# Shaping an antibody interface, one side chain at a time

The target is a carboxymuconolactone decarboxylase family protein from Actinomycetes. Its site is a mostly helical surface where acidic and basic side chains lie among nonpolar ones.

Target sequence: MPFGGSLARRESELVILTVATERRCEYEREHHRLLGRRAGLTPAEIEGILADETVASLSPREQVLRESARVLVRTKDLDDVQWAALRRMTTEREAIELLLLVGHYDVLATTLTTLRLEPDKHR

Starting antibody Fv: VH: EVQLVESGGGLVQPDGSLRLSCAVSGYTSVSSGYWNWIRQTPGKGLEWVASVYGGDFSSYNPSVKGRITISRDGSKNTFYLQMNSLRAEDTAVYYCAKLSAKGIDLPFDVWGQGTLVTVSS VL: DIQLTQSPSSLSASVGDRVTITCRASKSLSGEKFSDLNWYQQKPGRAPKLLIYAASKLQSGVPSRFSGSGSGTHFTLTISSLQPEDFATYYCQQLLQEPYTFGQGTKVEIK

Structure prediction before any mutation:
């Protein structure tokens, strides 16, 4: 059995909503409103994340995941302090999963924006 | 060794504005790292005021949000505290401080000497 | 907001005394890998100076007569044999969550 945890579905959706907010990617924002609710984020939490507001109901671990995602999207890096803040709340595996998850949705946001894809478009 | 030196304190009238500066030496750039203002009064003791960190993200004590802005300028190796709508309760010694990583621990390990801000009357 | 309450608020002691200061938090400051409680020393007219971080880890250059212990909501700073330069005010401080908060201080005075 592997040691260390994986990001929970709730935590992954928190990170995705954070990336969508930083990138202002309407497709990701709309798609992940529903997925965030299914993963256990409350409507108030989701709307607070999408509005880039303080969300007091998030746990210390969730606050660090959210903050790490914000910094990663803006700077493409974490400095030593930011890395320490993340690692105190995560296993090494979970921290790597966060990096890959943020990278994936950052690339997706670039793709959707460049292709001018919009939510609710019928084909 | 990292050194922090505050400046810009002094006497101000109520509702006035003041900008404090913290000059950083012995560190490559304030554009990286986690930089803080902490103030001290006899009545409230030590109070964290604001932080600025990677990506120019900032955070504020709720008691000062909306009146105070932290910022930094990598070209001058300096970070700032802009204080507006000053009140008597803002009278304090203002310290700048660096939050550093020691493994996974994050103490305020470097402090400036402090600068006094007095809001008269 | 996490409240930190120190005991005592002040004390008088002689050189050579063992001094113990406590800090109580309104919420646990400890997780699996950490305890987010630091101790600072401040002399009049001077900035605070880090003594102990992570509840029990001694900052470089701090004499070994200083020690910290505790977890959860209860922490102590101990000076095993008080020296003349140790007369100062001591603060605990939490870094678990914003706003970061300090204890009200404990003044250690010469008897």
């Amino acid at each position: 059995m592997p040691f260390g945890g994986s990001l929970a579905r709730r935590e992954s959706e928190l990170v995705i909503l954070t990336v969508a907010t930083e990138r202002r990617c309407e497709y990701e924002r709309e798609h992940h409103r529903l997925l965030g609710r299914r993963a256990g984020l409350t409507p108030a939490e989701i709307e607070g994340i999408l509005a880039d507001e303080t969300v007091a109901s998030l746990s210390p671990r969730e606050q660090v995941l959210r903050e790490s995602a914000r910094v990663l999207v803006r700077t493409k890096d974490l400095d030593d302090v930011q890395w320490a803040a993340l690692r105190r709340m995560t296993t090494e595996r979970e921290a790597i999963e966060l990096l890959l998850l943020v990278g994936h949705y950052d690339v997706l946001a670039t793709t959707l924006t460049t292709l001018r894809l919009e939510p609710d478009k019928h084909r | 060794e990292v050194q922090l030196v505050e400046s810009g304190g002094g006497l101000v009238q109520p509702d006035g504005s003041l900008r404090l500066s913290c000059a950083v030496s012995g560190y490559t750039s304030v554009s990286s790292g986690y930089w803080n203002w902490i103030r001290q009064t006899p009545g409230k003791g030590l109070e964290w005021v604001a932080s600025v960190y990677g990506g120019d993200f900032s955070s504020y004590n709720p008691s000062v949000k909306g009146r105070i802005t932290i910022s930094r300028d990598g070209s001058k190796n300096t970070f700032y505290l802009q204080m507006n709508s000053l009140r008597a309760e803002d009278t304090a010694v203002y310290y700048c401080a660096k939050l550093s990583a020691k493994g996974i621990d994050l103490p305020f390990d470097v402090w400036g000497q402090g600068t006094l801000v007095t809001v008269s009357s | 907001d996490i409240q930190l309450t120190q005991s005592p608020s002040s004390l008088s002691a002689s050189v050579g005394d063992r001094v113990t200061i406590t800090c109580r938090a309104s919420k646990s400051l400890s997780g699996e890998k950490f305890s987010d409680l630091n101790w600072y020393q401040q002399k009049p007219g001077r900035a605070p100076k880090l003594l102990i971080y992570a509840a029990s880890k001694l900052q470089s250059g701090v004499p070994s007569r200083f020690s910290g212990s505790g977890s959860g909501t209860h922490f102590t700073l101990t000076i095993s044999s008080l020296q003349p330069e140790d007369f100062a005010t001591y603060y605990c401080q939490q870094l678990l969550q914003e706003p970061y908060t300090f204890g009200q201080g404990t003044k250690v005075e010469i008897k």

Binder residues are labelled heavy or light and numbered sequentially along each chain, not by an antibody convention. Every structure and every effect on binding here comes from computation rather than experiment. Each trial modifies the current lead, the best design so far, beginning with the starting Fv.

## Light CDR1 and heavy CDR3

Problem 1: If we swap in light F34Y, does the binder hold onto the target any differently?

Solution: Yes, its predicted hold weakens. Light F34 rests against target R88 and M89, where an aromatic ring suits the long, largely hydrocarbon stems of both side chains. Tyrosine adds only a hydroxyl, yet the variant cannot be placed with confidence. That polar group may be hard to accommodate here.

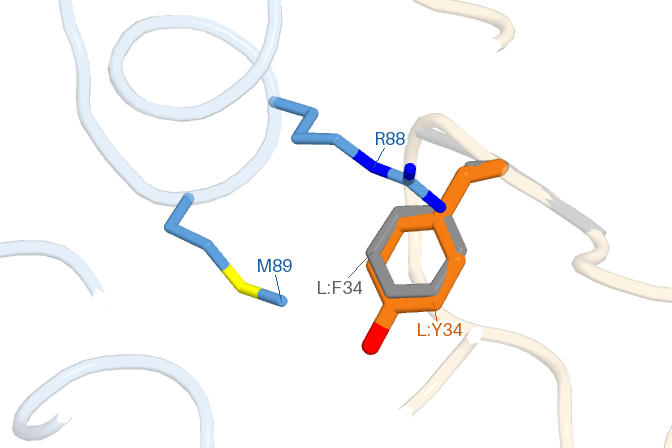
Light F34Y beside target R88 and M89, with the old side chain gray, the new one orange and target residues blue. Dashes in these pictures mark polar contacts in a single prediction; some don't hold up in repeat predictions, and the text doesn't count them.

Problem 2: Is light K33W worse at binding the target than the current lead?

Solution: Yes, it is predicted to be worse. Light K33 hydrogen-bonds to the backbone of target R87 and T90, despite lying near that arginine's positive charge. Tryptophan removes the like-charge pairing but yields no reliable pose, suggesting that the lysine's bonds outweigh the repulsion.

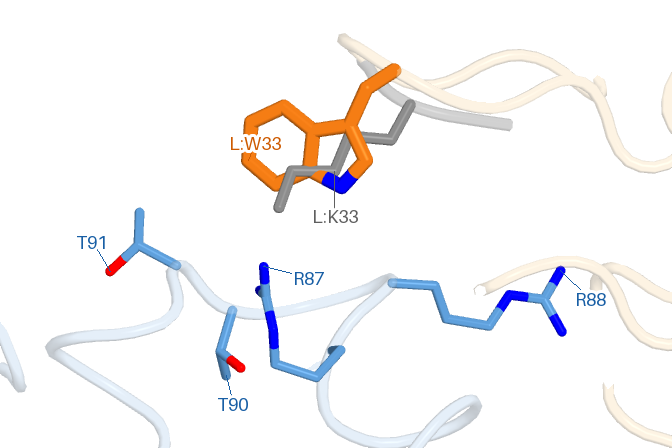
Light K33W with target R87, R88, T90 and T91.

Problem 3: Verdict on heavy A101N?

Solution: Detrimental, by prediction. Heavy A101 fits its methyl group against target D80 and V81. Asparagine is larger and polar, so it may crowd this spot, though its position is too uncertain to show a clash.

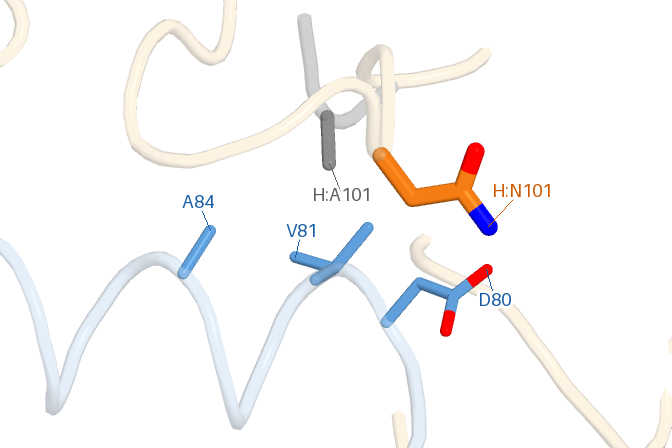
Heavy A101N laid onto the earlier design's pose, with target D80, V81 and A84.

Problem 4: If light K33H were the only difference from the current lead, would binding remain the same?

Solution: No, it would be expected to decrease. Histidine, like tryptophan, leaves the complex uncertain. Both rings can donate hydrogen bonds, but probably neither matches lysine's flexible reach toward the backbone of target R87 and T90. The starting design remains the current lead.

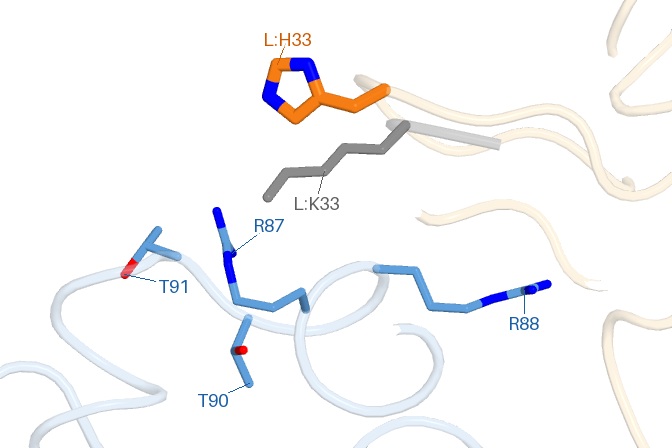
Light K33H with target R87, R88, T90 and T91.

## The CDR3 loops of both chains

Problem 5: Does light Q97L make this a better binder?

Solution: Yes, a far better one in the prediction, and it becomes the current lead. Light Q97 has no stable contact with the target, whereas leucine settles against the nonpolar ring of target P60. Its neighbours gain too: light L96 also meets that proline, and the backbone of light L95 hydrogen-bonds to target R88. The large gain may come from seating this whole stretch of loop.

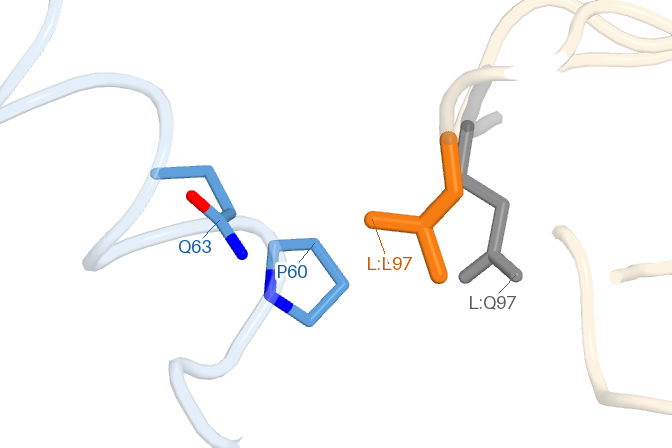
Light Q97L with target P60 and Q63.

Problem 6: In terms of binding, is light L95K an improvement or a regression over the current lead?

Solution: A large predicted regression. Light L95 bonds to target R88 through its backbone, which lysine could do in principle, but no trustworthy pose emerges. The leucine side chain may be what holds that backbone in position.

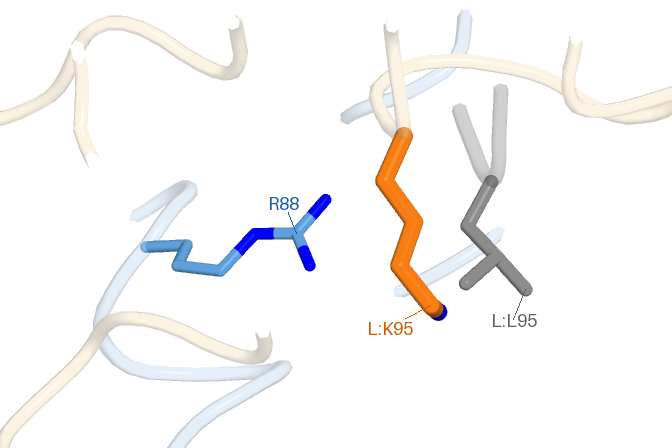
Light L95K with target R88.

Problem 7: If we swap in heavy L99T, does the binder's grip change?

Solution: Yes, the modelled grip is far weaker. In the current lead, heavy L99 lies against target V81, pairing two hydrophobic side chains. Threonine is shorter and partly polar, so it plausibly cannot fill the same space, although its contacts are unresolved.

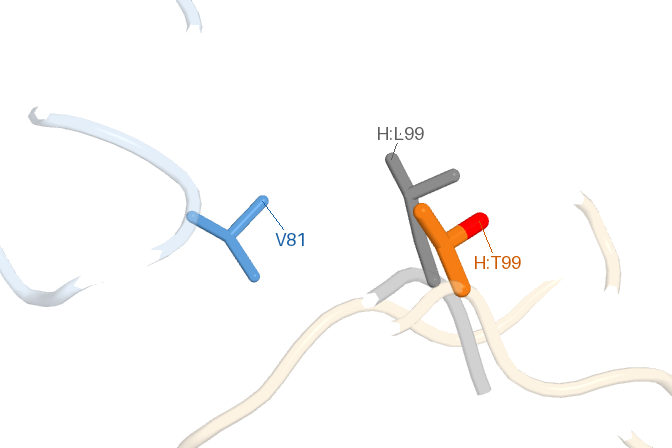
Heavy L99T with target V81.

## Around target R74, R88 and D79

Problem 8: Is heavy F57Y worse at binding the target than the current lead?

Solution: Yes, computed binding is worse. Tyrosine keeps the phenylalanine's packing against target R70, V71 and R74, and adds a hydrogen bond to R74. Elsewhere, however, heavy Y53 loses its hydrogen bond to target E67, and light L95 loses its backbone bond to target R88. Satisfying the new hydroxyl may shift the binder at the expense of other contacts.

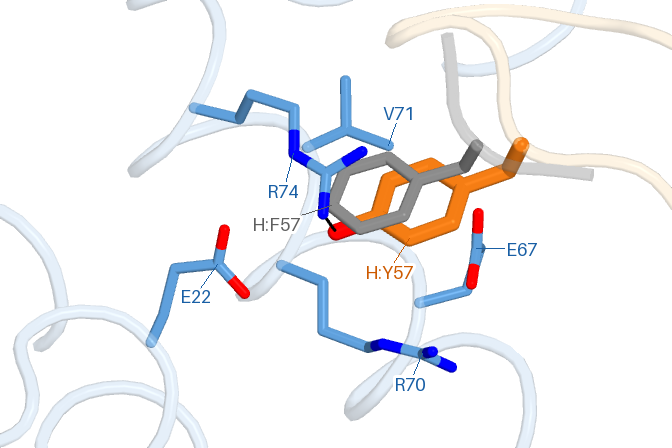
Heavy F57Y among target E22, E67, R70, V71 and R74.

Problem 9: Verdict on light L95R?

Solution: Strongly detrimental to predicted binding. With arginine there is no dependable pose in which to find the backbone bond to target R88. Like lysine, it brings both extra length and positive charge, and these two trials cannot separate either from the simple loss of leucine.

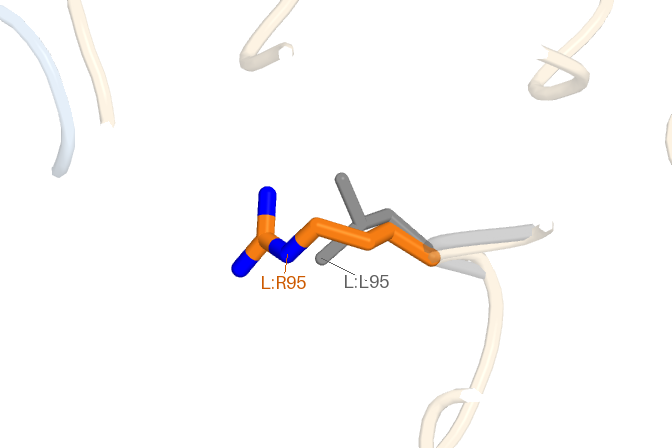
Light L95R laid onto the earlier design's pose, with no target residue close enough to draw.

Problem 10: If light D36Y were the only difference from the current lead, would binding remain the same?

Solution: No, it would be expected to fall sharply. Light D36 forms a salt bridge with target R88. Bulky, neutral tyrosine cannot supply that opposite charge, which probably explains why the variant has no well-defined placement.

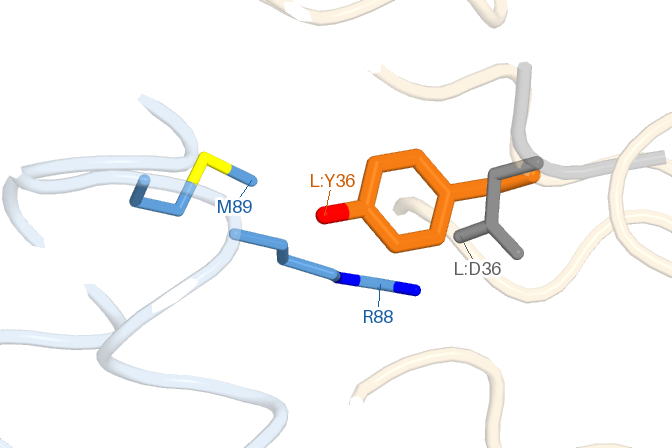
Light D36Y laid onto the earlier design's pose, with target R88 and M89.

Problem 11: Does light L95D make this a better binder?

Solution: No, it is predicted to make a far worse one. An acid might seem suited to a position whose backbone bonds to target R88, yet the pose again becomes uncertain. Since both signs of charge fare badly, repulsion from the arginine cannot be the whole explanation. More likely, the loop needs leucine's shape and hydrophobicity.

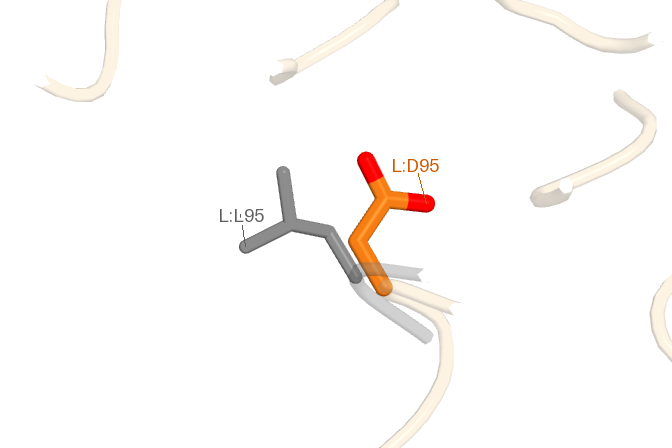
Light L95D, with no target residue near enough to show.

Problem 12: In terms of binding, is heavy G33E an improvement or a regression over the current lead?

Solution: A large regression, as modelled. The backbone of heavy G33 hydrogen-bonds to target D79, while the glutamate variant cannot be positioned reliably. Glutamate adds bulk, restricts the backbone and brings negative charge toward an acid, any of which could contribute.

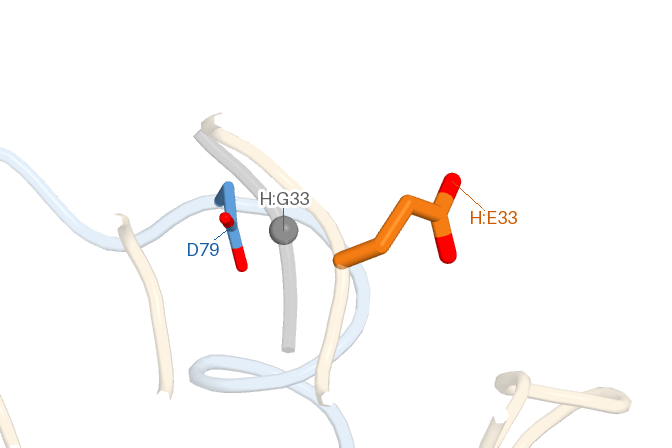
Heavy G33E with target D79.

## The periphery and target E67

Problem 13: If we swap in heavy T28K and heavy S58A together, does the binder hold on any differently?

Solution: Yes, it is predicted to hold on better, and both substitutions join light Q97L in the current lead. Neither position, in heavy CDR1 and CDR2 respectively, touches the target consistently before or after. The contacts do not explain the gain, and neither substitution can be credited alone.

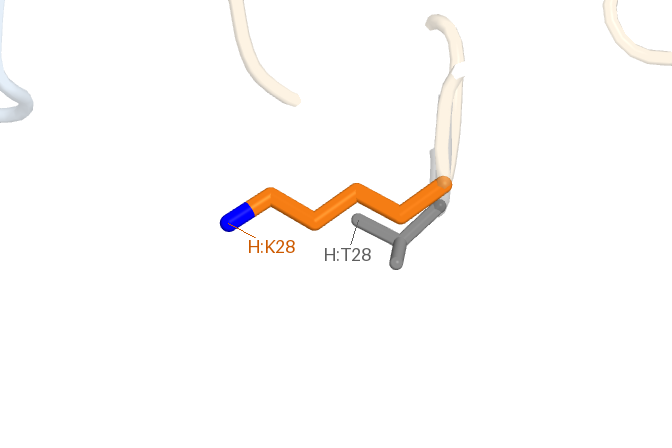
Heavy T28K, with no target residue close enough to draw.

Problem 14: Is heavy Y53F worse at binding the target than the current lead?

Solution: No, it is computed to be about equivalent, and tyrosine stays. Heavy Y53, in CDR2, presses against target E67 and V71 and hydrogen-bonds to E67. Phenylalanine keeps the packing without the bond, so the ring seems to do most of the work. A hydrogen bond can be worth little when its partners could bond to water instead.

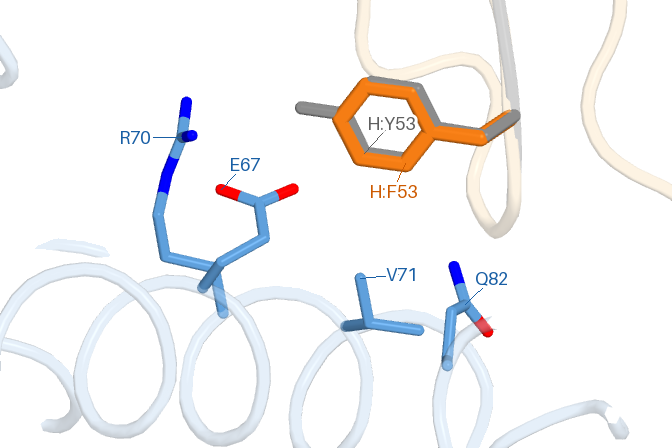
Heavy Y53F with target E67, R70, V71 and Q82.

Problem 15: Verdict on light E98K?

Solution: Beneficial in the prediction, so it enters the current lead. Light E98, in CDR3, has no lasting target partner, whereas lysine forms a salt bridge with target E67. Reversing the charge apparently gives a loose side chain both the reach and the attraction to engage this acid.

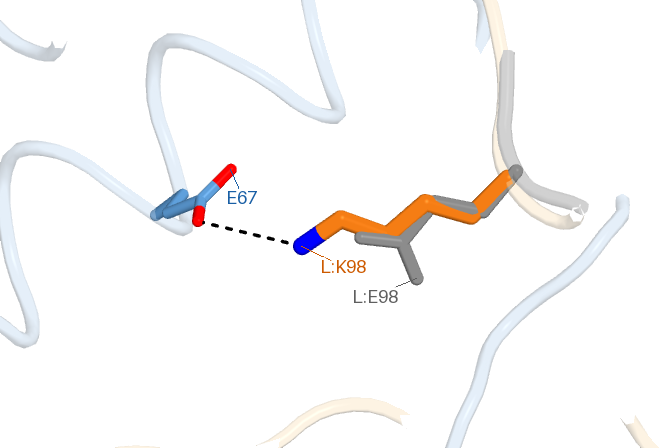
Light E98K with target E67.

## Loop positions beside the main contacts

Problem 16: If heavy K102R and light S35D were the only differences from the current lead, would binding remain the same?

Solution: Yes, predicted binding would stay about the same, and neither is kept. The heavy CDR3 substitution preserves a positive charge, while the light CDR1 substitution adds a negative one. Neither position engages the target steadily in either form, which fits the neutral result.

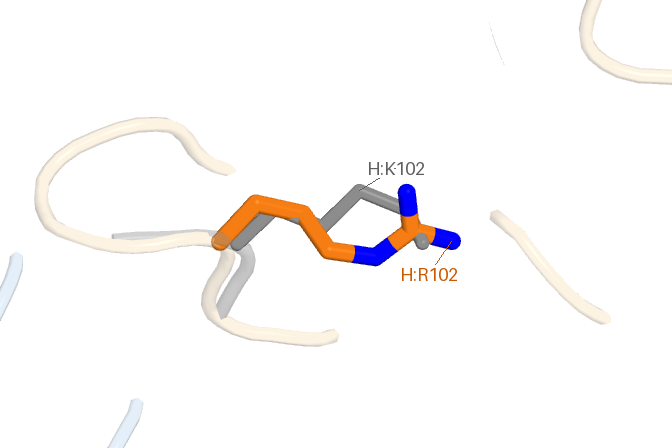
Heavy K102R, with no target residue near enough to show.

Problem 17: Do heavy G54S and light L96E together make this a better binder?

Solution: No, a far worse one by prediction, so both are dropped. Heavy G54 only grazes target V71, T75 and Q82, and serine does likewise while also brushing target D79. Light L96 sits against target P60, but glutamate hardly meets it. Also lost are the hydrogen bond from heavy Y53 to target E67 and the packing of heavy L99 against target V81 and of light K33 against target R88. Putting a charge beside the proline is a plausible cause, but the serine could contribute too.

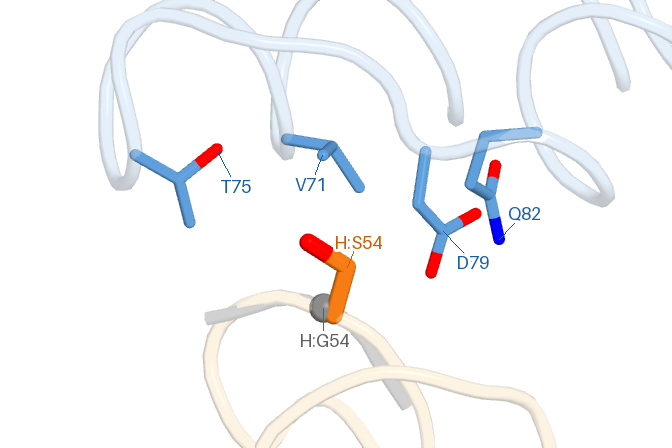
Heavy G54S with target V71, T75, D79 and Q82.

## What this target wants from a binder

The best design overall carries light Q97L, light E98K, heavy T28K and heavy S58A. It is predicted to bind far better than the starting Fv, with a confidently modelled interface.

Final sequence: VH: EVQLVESGGGLVQPDGSLRLSCAVSGYKSVSSGYWNWIRQTPGKGLEWVASVYGGDFASYNPSVKGRITISRDGSKNTFYLQMNSLRAEDTAVYYCAKLSAKGIDLPFDVWGQGTLVTVSS VL: DIQLTQSPSSLSASVGDRVTITCRASKSLSGEKFSDLNWYQQKPGRAPKLLIYAASKLQSGVPSRFSGSGSGTHFTLTISSLQPEDFATYYCQQLLLKPYTFGQGTKVEIK

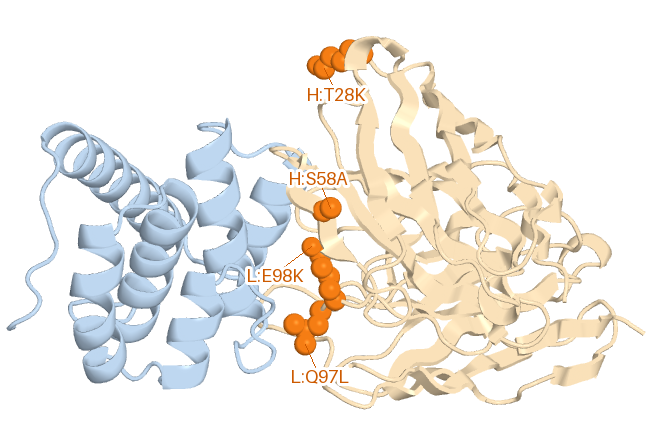
The whole final complex, with the target pale blue, the binder pale orange and side chains that differ from the start as orange spheres.

The predictions favor nonpolar side chains over the target's nonpolar spots: light L96 and L97 at target P60, and heavy L99 and the small heavy A101 at target V81. Heavy Y34 and L106 also cover that valine, though neither is varied. Around target V71 they favor aromatic rings, with phenylalanine at heavy 57 and either tyrosine or phenylalanine at heavy 53.

For target R88 and E67, they favor opposite charges. The arginine pairs with acidic light D36 and is further held by the ring of light F34 and the backbone of light L95, while the glutamate pairs with basic light K98. A flexible lysine at light 33 suits the backbone of target R87 and T90.

The predictions argue against charge at light 95, rings at light 33 or 36, an added hydroxyl at light 34 or heavy 57, a short polar residue at heavy 99, and larger polar residues at heavy 33 or 101. Above all, they favor new contacts that leave the rest of the interface in place.